# Mutating a minibinder against the lipoprotein TssJ

The target is TssJ, a type VI secretion system lipoprotein from Paenalcaligenes.

Target sequence: MKNTAKSRRYVLALFLSASAYCLSGCAATENQLAIPYAIQLVGTADQNLTQQNQAAPLQITVFQLRAADRFEAADYFGLVQQPQQVLGDQLLGHEAVVVEPEQKQWVSSSGDVNARYVGVVAGYRDLNQSQWRLVMPLPEAKKTNIYKFWQFSPKQAEVRVVLTRQGLQLDSSF

Starting binder sequence: MEVNIVKYKDYYYLWVFAEDKKGDPKHEFQFKFDKNGKLVYDLPEEYSEEEYKEAYKKAKEAFKKEIKK

Predicted complex (target, then binder):
């Protein structure tokens, strides 16, 4: 019932004052909004097993990215220890948390207008046998009319990532 | 050996990676210290006594460096 109303009246005022300033290379009068997001990290009873089948804590590092190609090409240690050097201009921000077995943790951001992807890496003991890396495209920012905004949009984009025995897994039922 | 340390809430989590002869990570040691440097637990893999001692020494060094910040 609630998801009907607010979406489309917002665009028109952007063009009311088109001026010679567009001649200086400004291609568009639309503003992009940063996409706020939250990731729920769900630890499991069998995450990151030792040889003795004990679940272990995981360091999870979340990356806010302009582009994903360097993130996808890098090794785990570069991403975790030297993320700025490895990712360069593609890195917009990063944060590390620790998830104990069966613990849930939220990682959230108000977003960055330049962000296009969120990357997640997990410090599994057996990196070669684990899905230790995940990248997710962010939803596109809504185009908004800056002169008509007092709208309540959905609070944020949300995703659940489960820390399974086999690695990071998006929870498609979330 | 490479050491990652994360302060998270009231604890310090230390991840120590040892390389095998090929340079691949082969042993992963995890240590958890409280804010006073008391060992809360470790999670050893298969290792020699010498590997454990070196990993623990590196973990303590990383902890001491971190608390001076």
């Amino acid at each position: 019932m609630k998801n009907t109303a607010k979406s489309r009246r917002y665009v028109l005022a952007l063009f009311l004052s088109a001026s010679a300033y567009c001649l200086s290379g400004c291609a568009a009068t639309e503003n992009q909004l940063a996409i706020p997001y939250a990731i729920q990290l769900v630890g499991t009873a069998d995450q990151n097993l030792t040889q003795q089948n004990q679940a272990a804590p995981l360091q999870i590092t979340v990356f806010q990215l302009r582009a994903a190609d360097r993130f996808e090409a890098a090794d785990y240690f570069g991403l975790v220890q030297q993320p700025q050097q490895v990712l360069g201009d593609q890195l917009l921000g990063h944060e590390a948390v620790v998830v104990e077995p069966e613990q849930k943790q939220w990682v959230s951001s108000s977003g960055d207008v330049n962000a296009r992807y969120v990357g997640v890496v997990a410090g599994y003991r057996d990196l070669n046998q684990s899905q230790w890396r995940l990248v997710m495209p962010l939803p596109e920012a809504k185009k908004t009319n800056i002169y008509k905004f007092w709208q309540f949009s959905p609070k944020q984009a949300e995703v659940r990532v489960v820390l399974t025995r086999q690695g990071l897994q998006l929870d498609s039922s979330f | 050996m490479e050491v990652n340390i994360v302060k998270y809430k009231d604890y310090y989590y230390l991840w120590v990676f040892a390389e095998d002869k090929k340079g691949d990570p082969k042993h992963e040691f995890q240590f958890k210290f409280d804010k006073n440097g008391k060992l809360v637990y470790d999670l050893p893999e298969e290792y020699s006594e010498e590997e454990y001692k070196e990993a623990y020494k590196k973990a303590k060094e990383a902890f001491k460096k971190e608390i001076k910040k």

All structures and changes in binding described here are computed predictions for each variant, not measurements.

## The binder's strands and loops

Candidate 1 takes the starting binder as its template and puts histidine in place of Lys9, asparagine in place of Glu28 and arginine in place of Glu45. It scores below the template. The mutations remove negative charge at position 28 on strand 3 and reverse it at loop position 45. Neither binder is placed reliably on TssJ, so contacts cannot explain the drop.

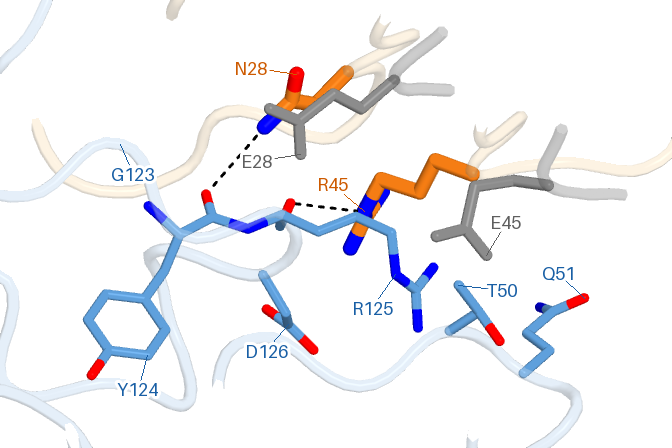
Arginine in place of Glu45 and asparagine in place of Glu28, with old side chains gray, new ones orange, and target residues including Gln51 and Arg125 blue. Here and below, any dashes link polar atoms that lie close in one sampled model; the text goes by what most predictions agree on, which may be fewer bonds.

Candidate 2 has methionine in place of Trp15, serine in place of Phe17 and phenylalanine in place of Tyr41. The set is predicted to be roughly neutral. A defined pose does emerge: on strand 2, Met15 lies against the target's Tyr76 and Gly123 and Ser17 against its Phe77, while Phe41 on strand 4 meets target Pro57. These contacts bring no clear advantage, and the template stays.

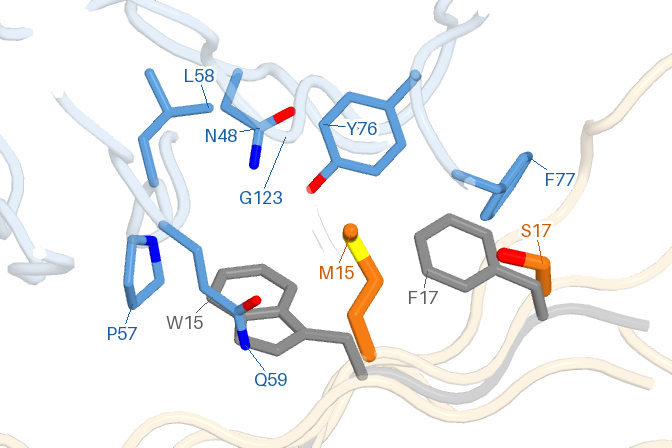
Methionine in place of Trp15 and serine in place of Phe17, with target Tyr76, Phe77 and Gly123.

Candidate 3 carries leucine in place of Glu2, glycine in place of Asn4 and tyrosine in place of Glu28. The modelled interaction gets weaker. Glycine generally suits strands poorly and might loosen strand 1, but there is no dependable pose to check this against.

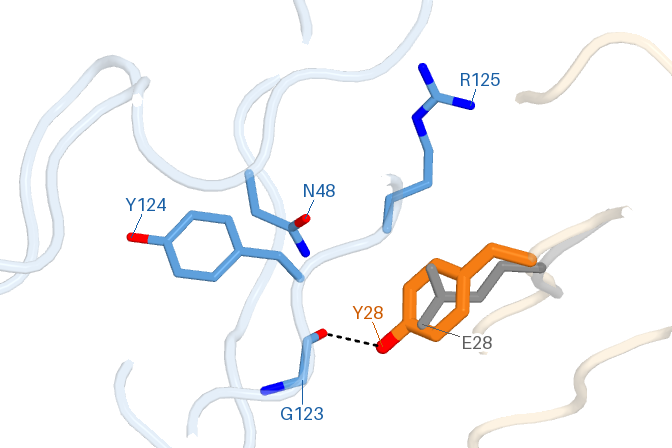
Tyrosine in place of Glu28, with target Asn48, Tyr124 and Arg125.

Candidate 4, with histidine in place of Tyr8, leucine in place of Tyr13 and methionine in place of Gln30, is predicted to destabilize the complex. Strands 1 and 2 each give up a tyrosine, perhaps a useful packing surface, though the binder's placement remains uncertain.

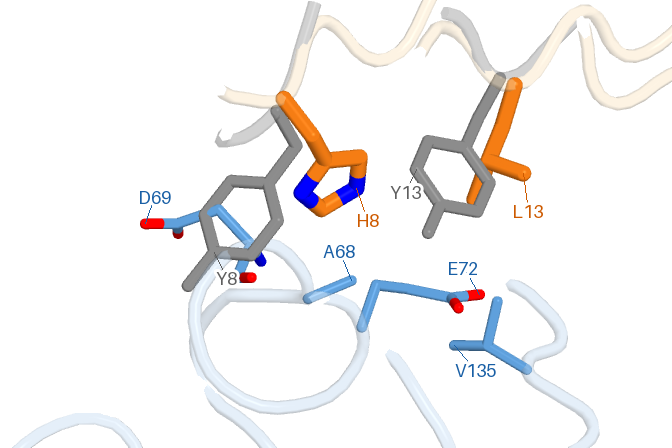
Histidine in place of Tyr8 and leucine in place of Tyr13, with the old binder overlaid on the new pose and target Asp69, Glu72 and Val135 drawn.

Candidate 5 introduces tyrosine in place of Val3, threonine in place of Tyr8 and tyrosine in place of Lys32. Together they are predicted to be deleterious. Redistributing aromatic rings across strands 1 and 3 yields no settled interface to interpret.

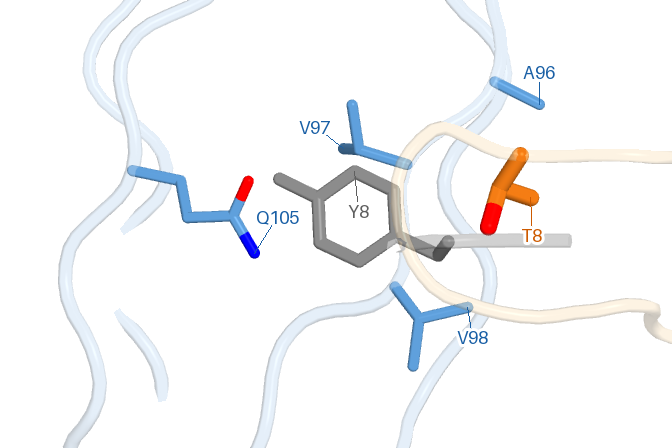
Threonine in place of Tyr8, with target Val97, Val98 and Gln105.

Candidate 6 uses serine in place of Lys9, tyrosine in place of Glu28 and threonine in place of Glu45, and scores below the template. Two loop charges become small hydroxyl side chains, and the docking stays unresolved. Tyrosine at 28 has now appeared in two losing sets, though never alone.

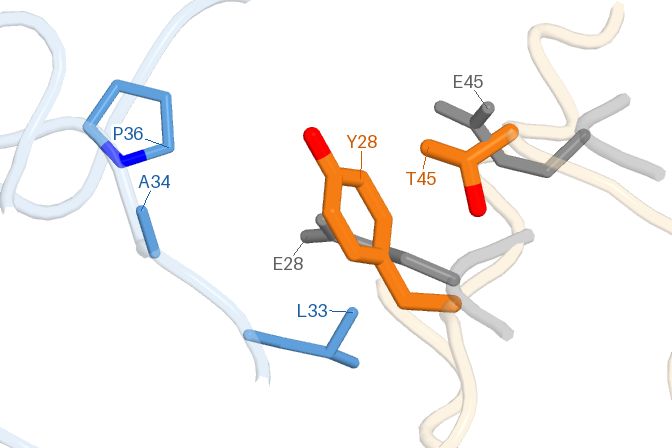
Tyrosine in place of Glu28 and threonine in place of Glu45, with the old binder overlaid on the new pose and target Leu33, Ala34 and Pro36 drawn.

In candidate 7, valine in place of Glu2, serine in place of Val6 and leucine in place of Phe17 weaken the modelled interaction. Strand 1 trades one hydrophobic site for another and strand 2 loses a ring. No trustworthy contacts show which matters.

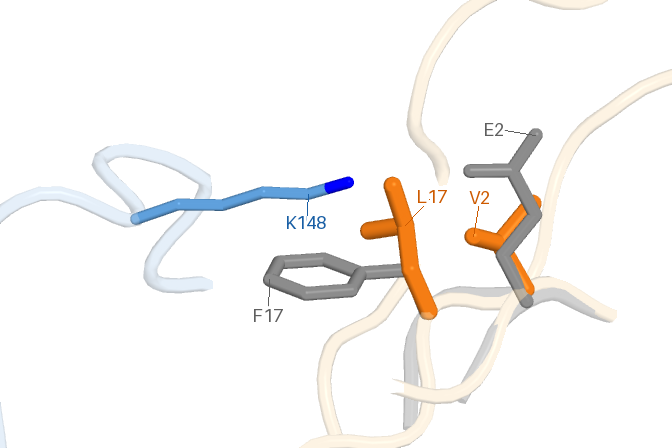
Leucine in place of Phe17 and valine in place of Glu2, with the old binder overlaid on the new pose and target Lys148 drawn.

Candidate 8 places proline in place of Glu2, glutamate in place of Lys9 and glutamine in place of Glu46. The predicted effect is deleterious. Proline removes a backbone hydrogen-bond donor from strand 1 and the other mutations alter loop charges, but the pose is too uncertain to assign a cause.

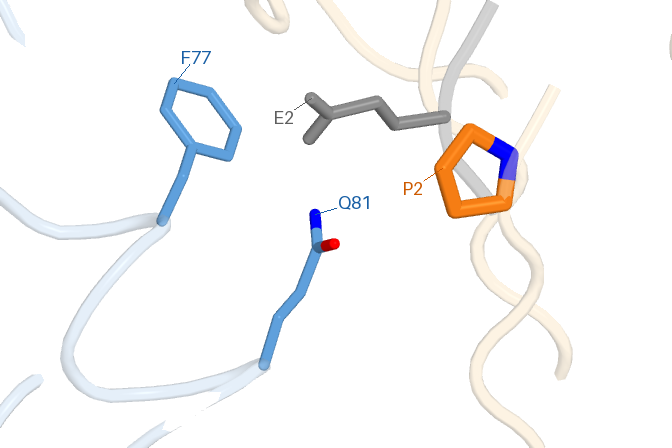
Proline in place of Glu2, with target Phe77 and Gln81.

## Position 17 and the neighbouring strands

Candidate 9 combines tyrosine in place of Asn4, leucine in place of Phe17 and glutamate in place of Lys32. It scores below the template, which is still the starting binder. An added ring on strand 1, a lost ring on strand 2 and a reversed charge on strand 3 leave the binding mode undefined and the loss unexplained.

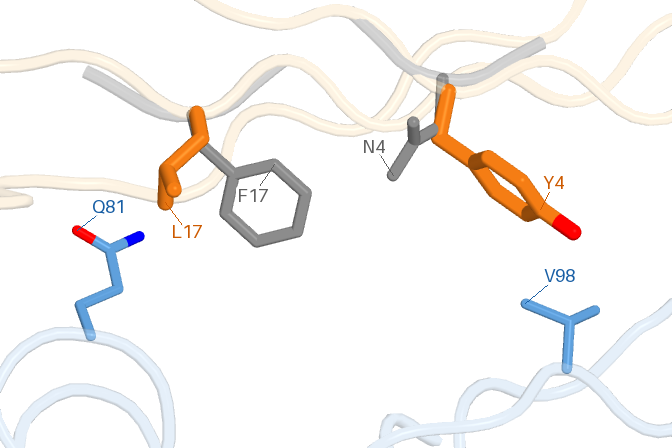
Tyrosine in place of Asn4 and leucine in place of Phe17, with the old binder overlaid on the new pose and target Gln81 and Val98 drawn.

Candidate 10 combines lysine in place of Glu2, tryptophan in place of Phe17 and alanine in place of Glu28. The modelled interaction gets far stronger, and this becomes the template. Where the starting binder has no reliable placement, Trp17 now nestles among the target's Tyr76, Phe77, Gly123 and Leu127. Binder Lys2 also leans on Phe77, and Ala28 rests against target Arg125, their backbones joined by a hydrogen bond.

The broad indole ring plausibly suits this largely hydrophobic patch because it can span from the target's helix to its loop. A small side chain at 28 may let strand 3 approach that loop. Since the mutations arrive together, none can claim the gain alone.

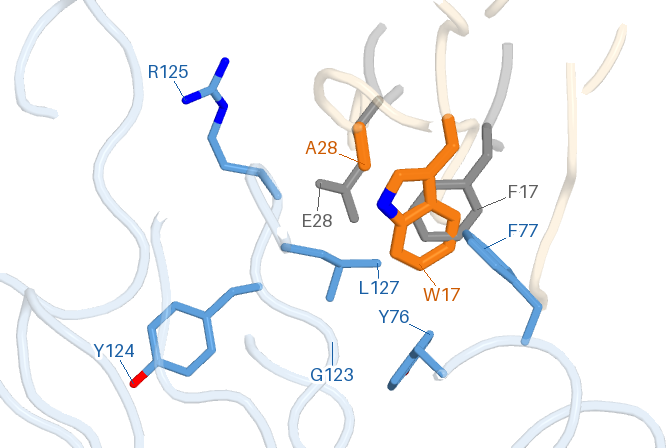
Tryptophan in place of Phe17 and alanine in place of Glu28, with target Tyr76, Phe77, Arg125 and Leu127.

## The target loops around Gln51 and Arg125

Candidate 11 has isoleucine in place of Lys26, glutamine in place of His27 and aspartate in place of Glu45. The set is predicted to stabilize the complex and is carried forward as the new template. On strand 3, Lys26 only grazes the target's Arg125 and Asp126, whereas Ile26 packs against both. Removing a positive charge beside an arginine may also help. His27 hardly reaches Arg125, but Gln27 lies against it with a backbone-to-backbone hydrogen bond, while its amide bonds to target Asn48 and the backbone of Gly123.

The shorter Asp45 keeps glutamate's salt bridge to Arg125 and its hydrogen bond to the backbone of target Gln51. Its packing shifts from Thr50 and Arg125 to Gln51, and its own backbone bonds to target Gln52. Elsewhere, binder Tyr13 gains packing with target Glu100, and Trp15 gains packing and a hydrogen bond with target Pro57. Trp17 loses Tyr76, and backbone bonds from binder Val3 and Pro25 disappear. A closer polar fit to both loops probably outweighs those losses.

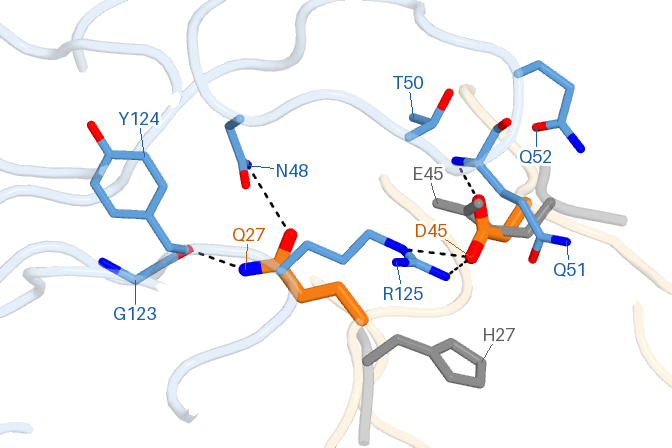
Aspartate in place of Glu45 and glutamine in place of His27, with target Asn48, Gln51, Gln52, Gly123 and Arg125.

Candidate 12 has phenylalanine in place of Trp17, serine in place of Asp45 and histidine in place of Glu46. It scores below the template. Phe17 touches the target's Tyr76 and Phe77 but no longer reaches Leu127. Uncharged Ser45 gives up the Arg125 salt bridge and merely brushes target Gln51 and Gln52. His46 stays against Gln51 but moves its hydrogen bond to Gln52. New hydrogen bonds from strand 1 to target Gln81 apparently fail to offset the smaller ring and the lost charge pair.

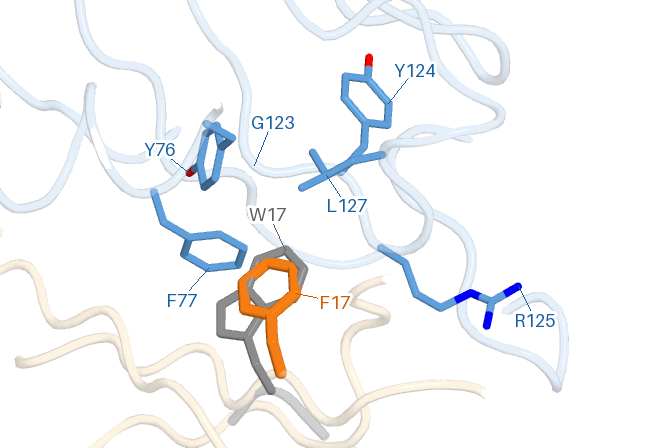
Phenylalanine in place of Trp17, with target Tyr76, Phe77 and Leu127.

## The hydrophobic patches at target Val98 and Phe77

Candidate 13 brings alanine in place of Val6, serine in place of Tyr8 and leucine in place of Trp17. The modelled interaction becomes much weaker. Ala6 retains target Gln59 but loses Val98. Tyr8 covers the target's Val97, Val98 and Gln105 and hydrogen-bonds to Gln105, whereas Ser8 makes no lasting contact. Leu17 holds Phe77 without Leu127, and the unchanged Trp15 loses target Pro57 and Leu58. Shrinking side chains at two patches at once likely explains the size of the drop, although their shares cannot be separated.

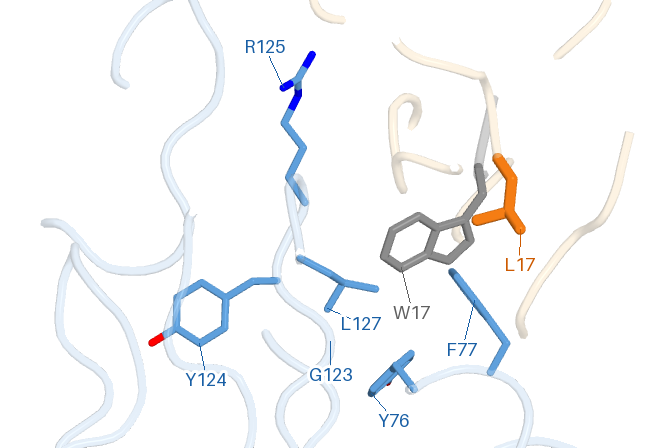
Leucine in place of Trp17, with target Tyr76, Phe77, Gly123 and Leu127.

## Strands 3 and 4 and the adjoining loop

Candidate 14, with proline in place of Gln27, glutamate in place of Asp45 and aspartate in place of Glu46, is predicted to destabilize the complex. Pro27 touches the target's Arg125 and Asp126 but makes none of glutamine's hydrogen bonds, consistent with having neither a side-chain amide nor a backbone NH. Glu45 preserves the salt bridge but drops the bond to target Gln52, and Asp46 leaves Gln51 for Gln52. Binder Trp15 again loses target Pro57. The charges are unchanged, so lost hydrogen bonds and altered reach seem the likelier causes.

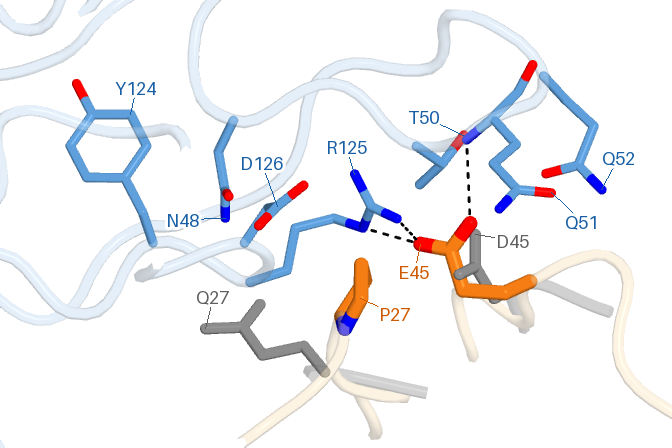
Glutamate in place of Asp45 and proline in place of Gln27, with target Asn48, Gln51, Gln52 and Arg125.

Candidate 15, with leucine in place of Asn4, methionine in place of Gln30 and phenylalanine in place of Leu43, is predicted to be about neutral, and the template is kept. Asn4 only skims the target, while Leu4 settles against its Phe77 and Gln81. Met30 exchanges target Ala56 for Pro57. Phe43 keeps leucine's contacts with target Gln54 and Ala56 and adds Thr50 and Pro57. The contacts do not explain why this extra packing brings no clear gain.

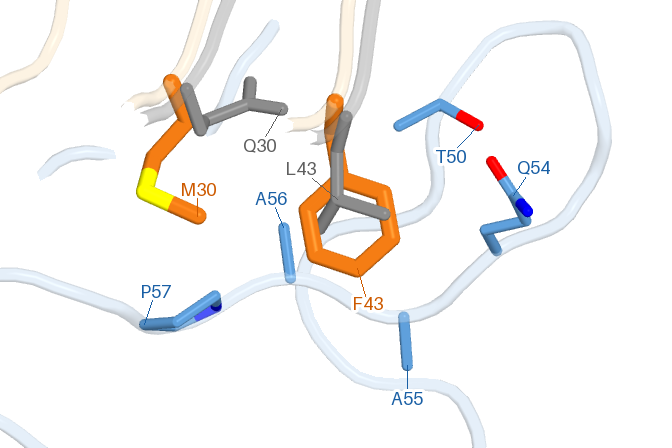
Phenylalanine in place of Leu43 and methionine in place of Gln30, with target Thr50, Gln54, Ala56 and Pro57.

## The whole interface

The best design is candidate 11, which scores far above the start and has a confidently predicted interface. It carries Lys2, Trp17 and Ala28 from candidate 10, plus Ile26, Gln27 and Asp45.

Final binder sequence: MKVNIVKYKDYYYLWVWAEDKKGDPIQAFQFKFDKNGKLVYDLPDEYSEEEYKEAYKKAKEAFKKEIKK

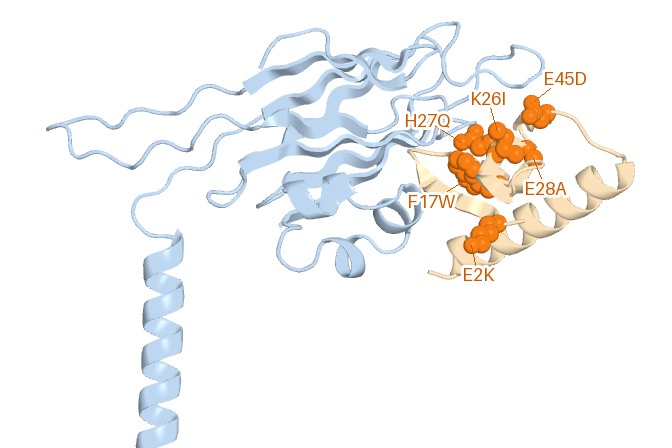
The final complex, with the target pale blue, the binder pale orange and side chains that differ from the start as orange spheres.

The predictions favor large aromatic side chains on the binder's first two strands: Trp17 against target Phe77 and Leu127, Trp15 along target Pro57 to Gln59, and Tyr8 and Tyr13, helped by Val6, around target Val98. Binder Tyr13 and Tyr41 hydrogen-bond to target Glu100, which also pairs with the positive Lys32.

At the target's loops they favor a hydrophobic Ile26 and a hydrogen-bonding Gln27 beside Arg125, a short acid at 45 to pair with that arginine, and Glu46 to reach Gln51. Lys2 and Ala28 belong to the largest predicted gain, but are not among the final design's main contacts.

Judging from mutations made in groups, the changes to avoid are shrinking positions 6, 8 and 17, putting proline at 27 and removing the acid at 45. Extra hydrophobic bulk at 4, 30 and 43 appears tolerated, with no predicted benefit.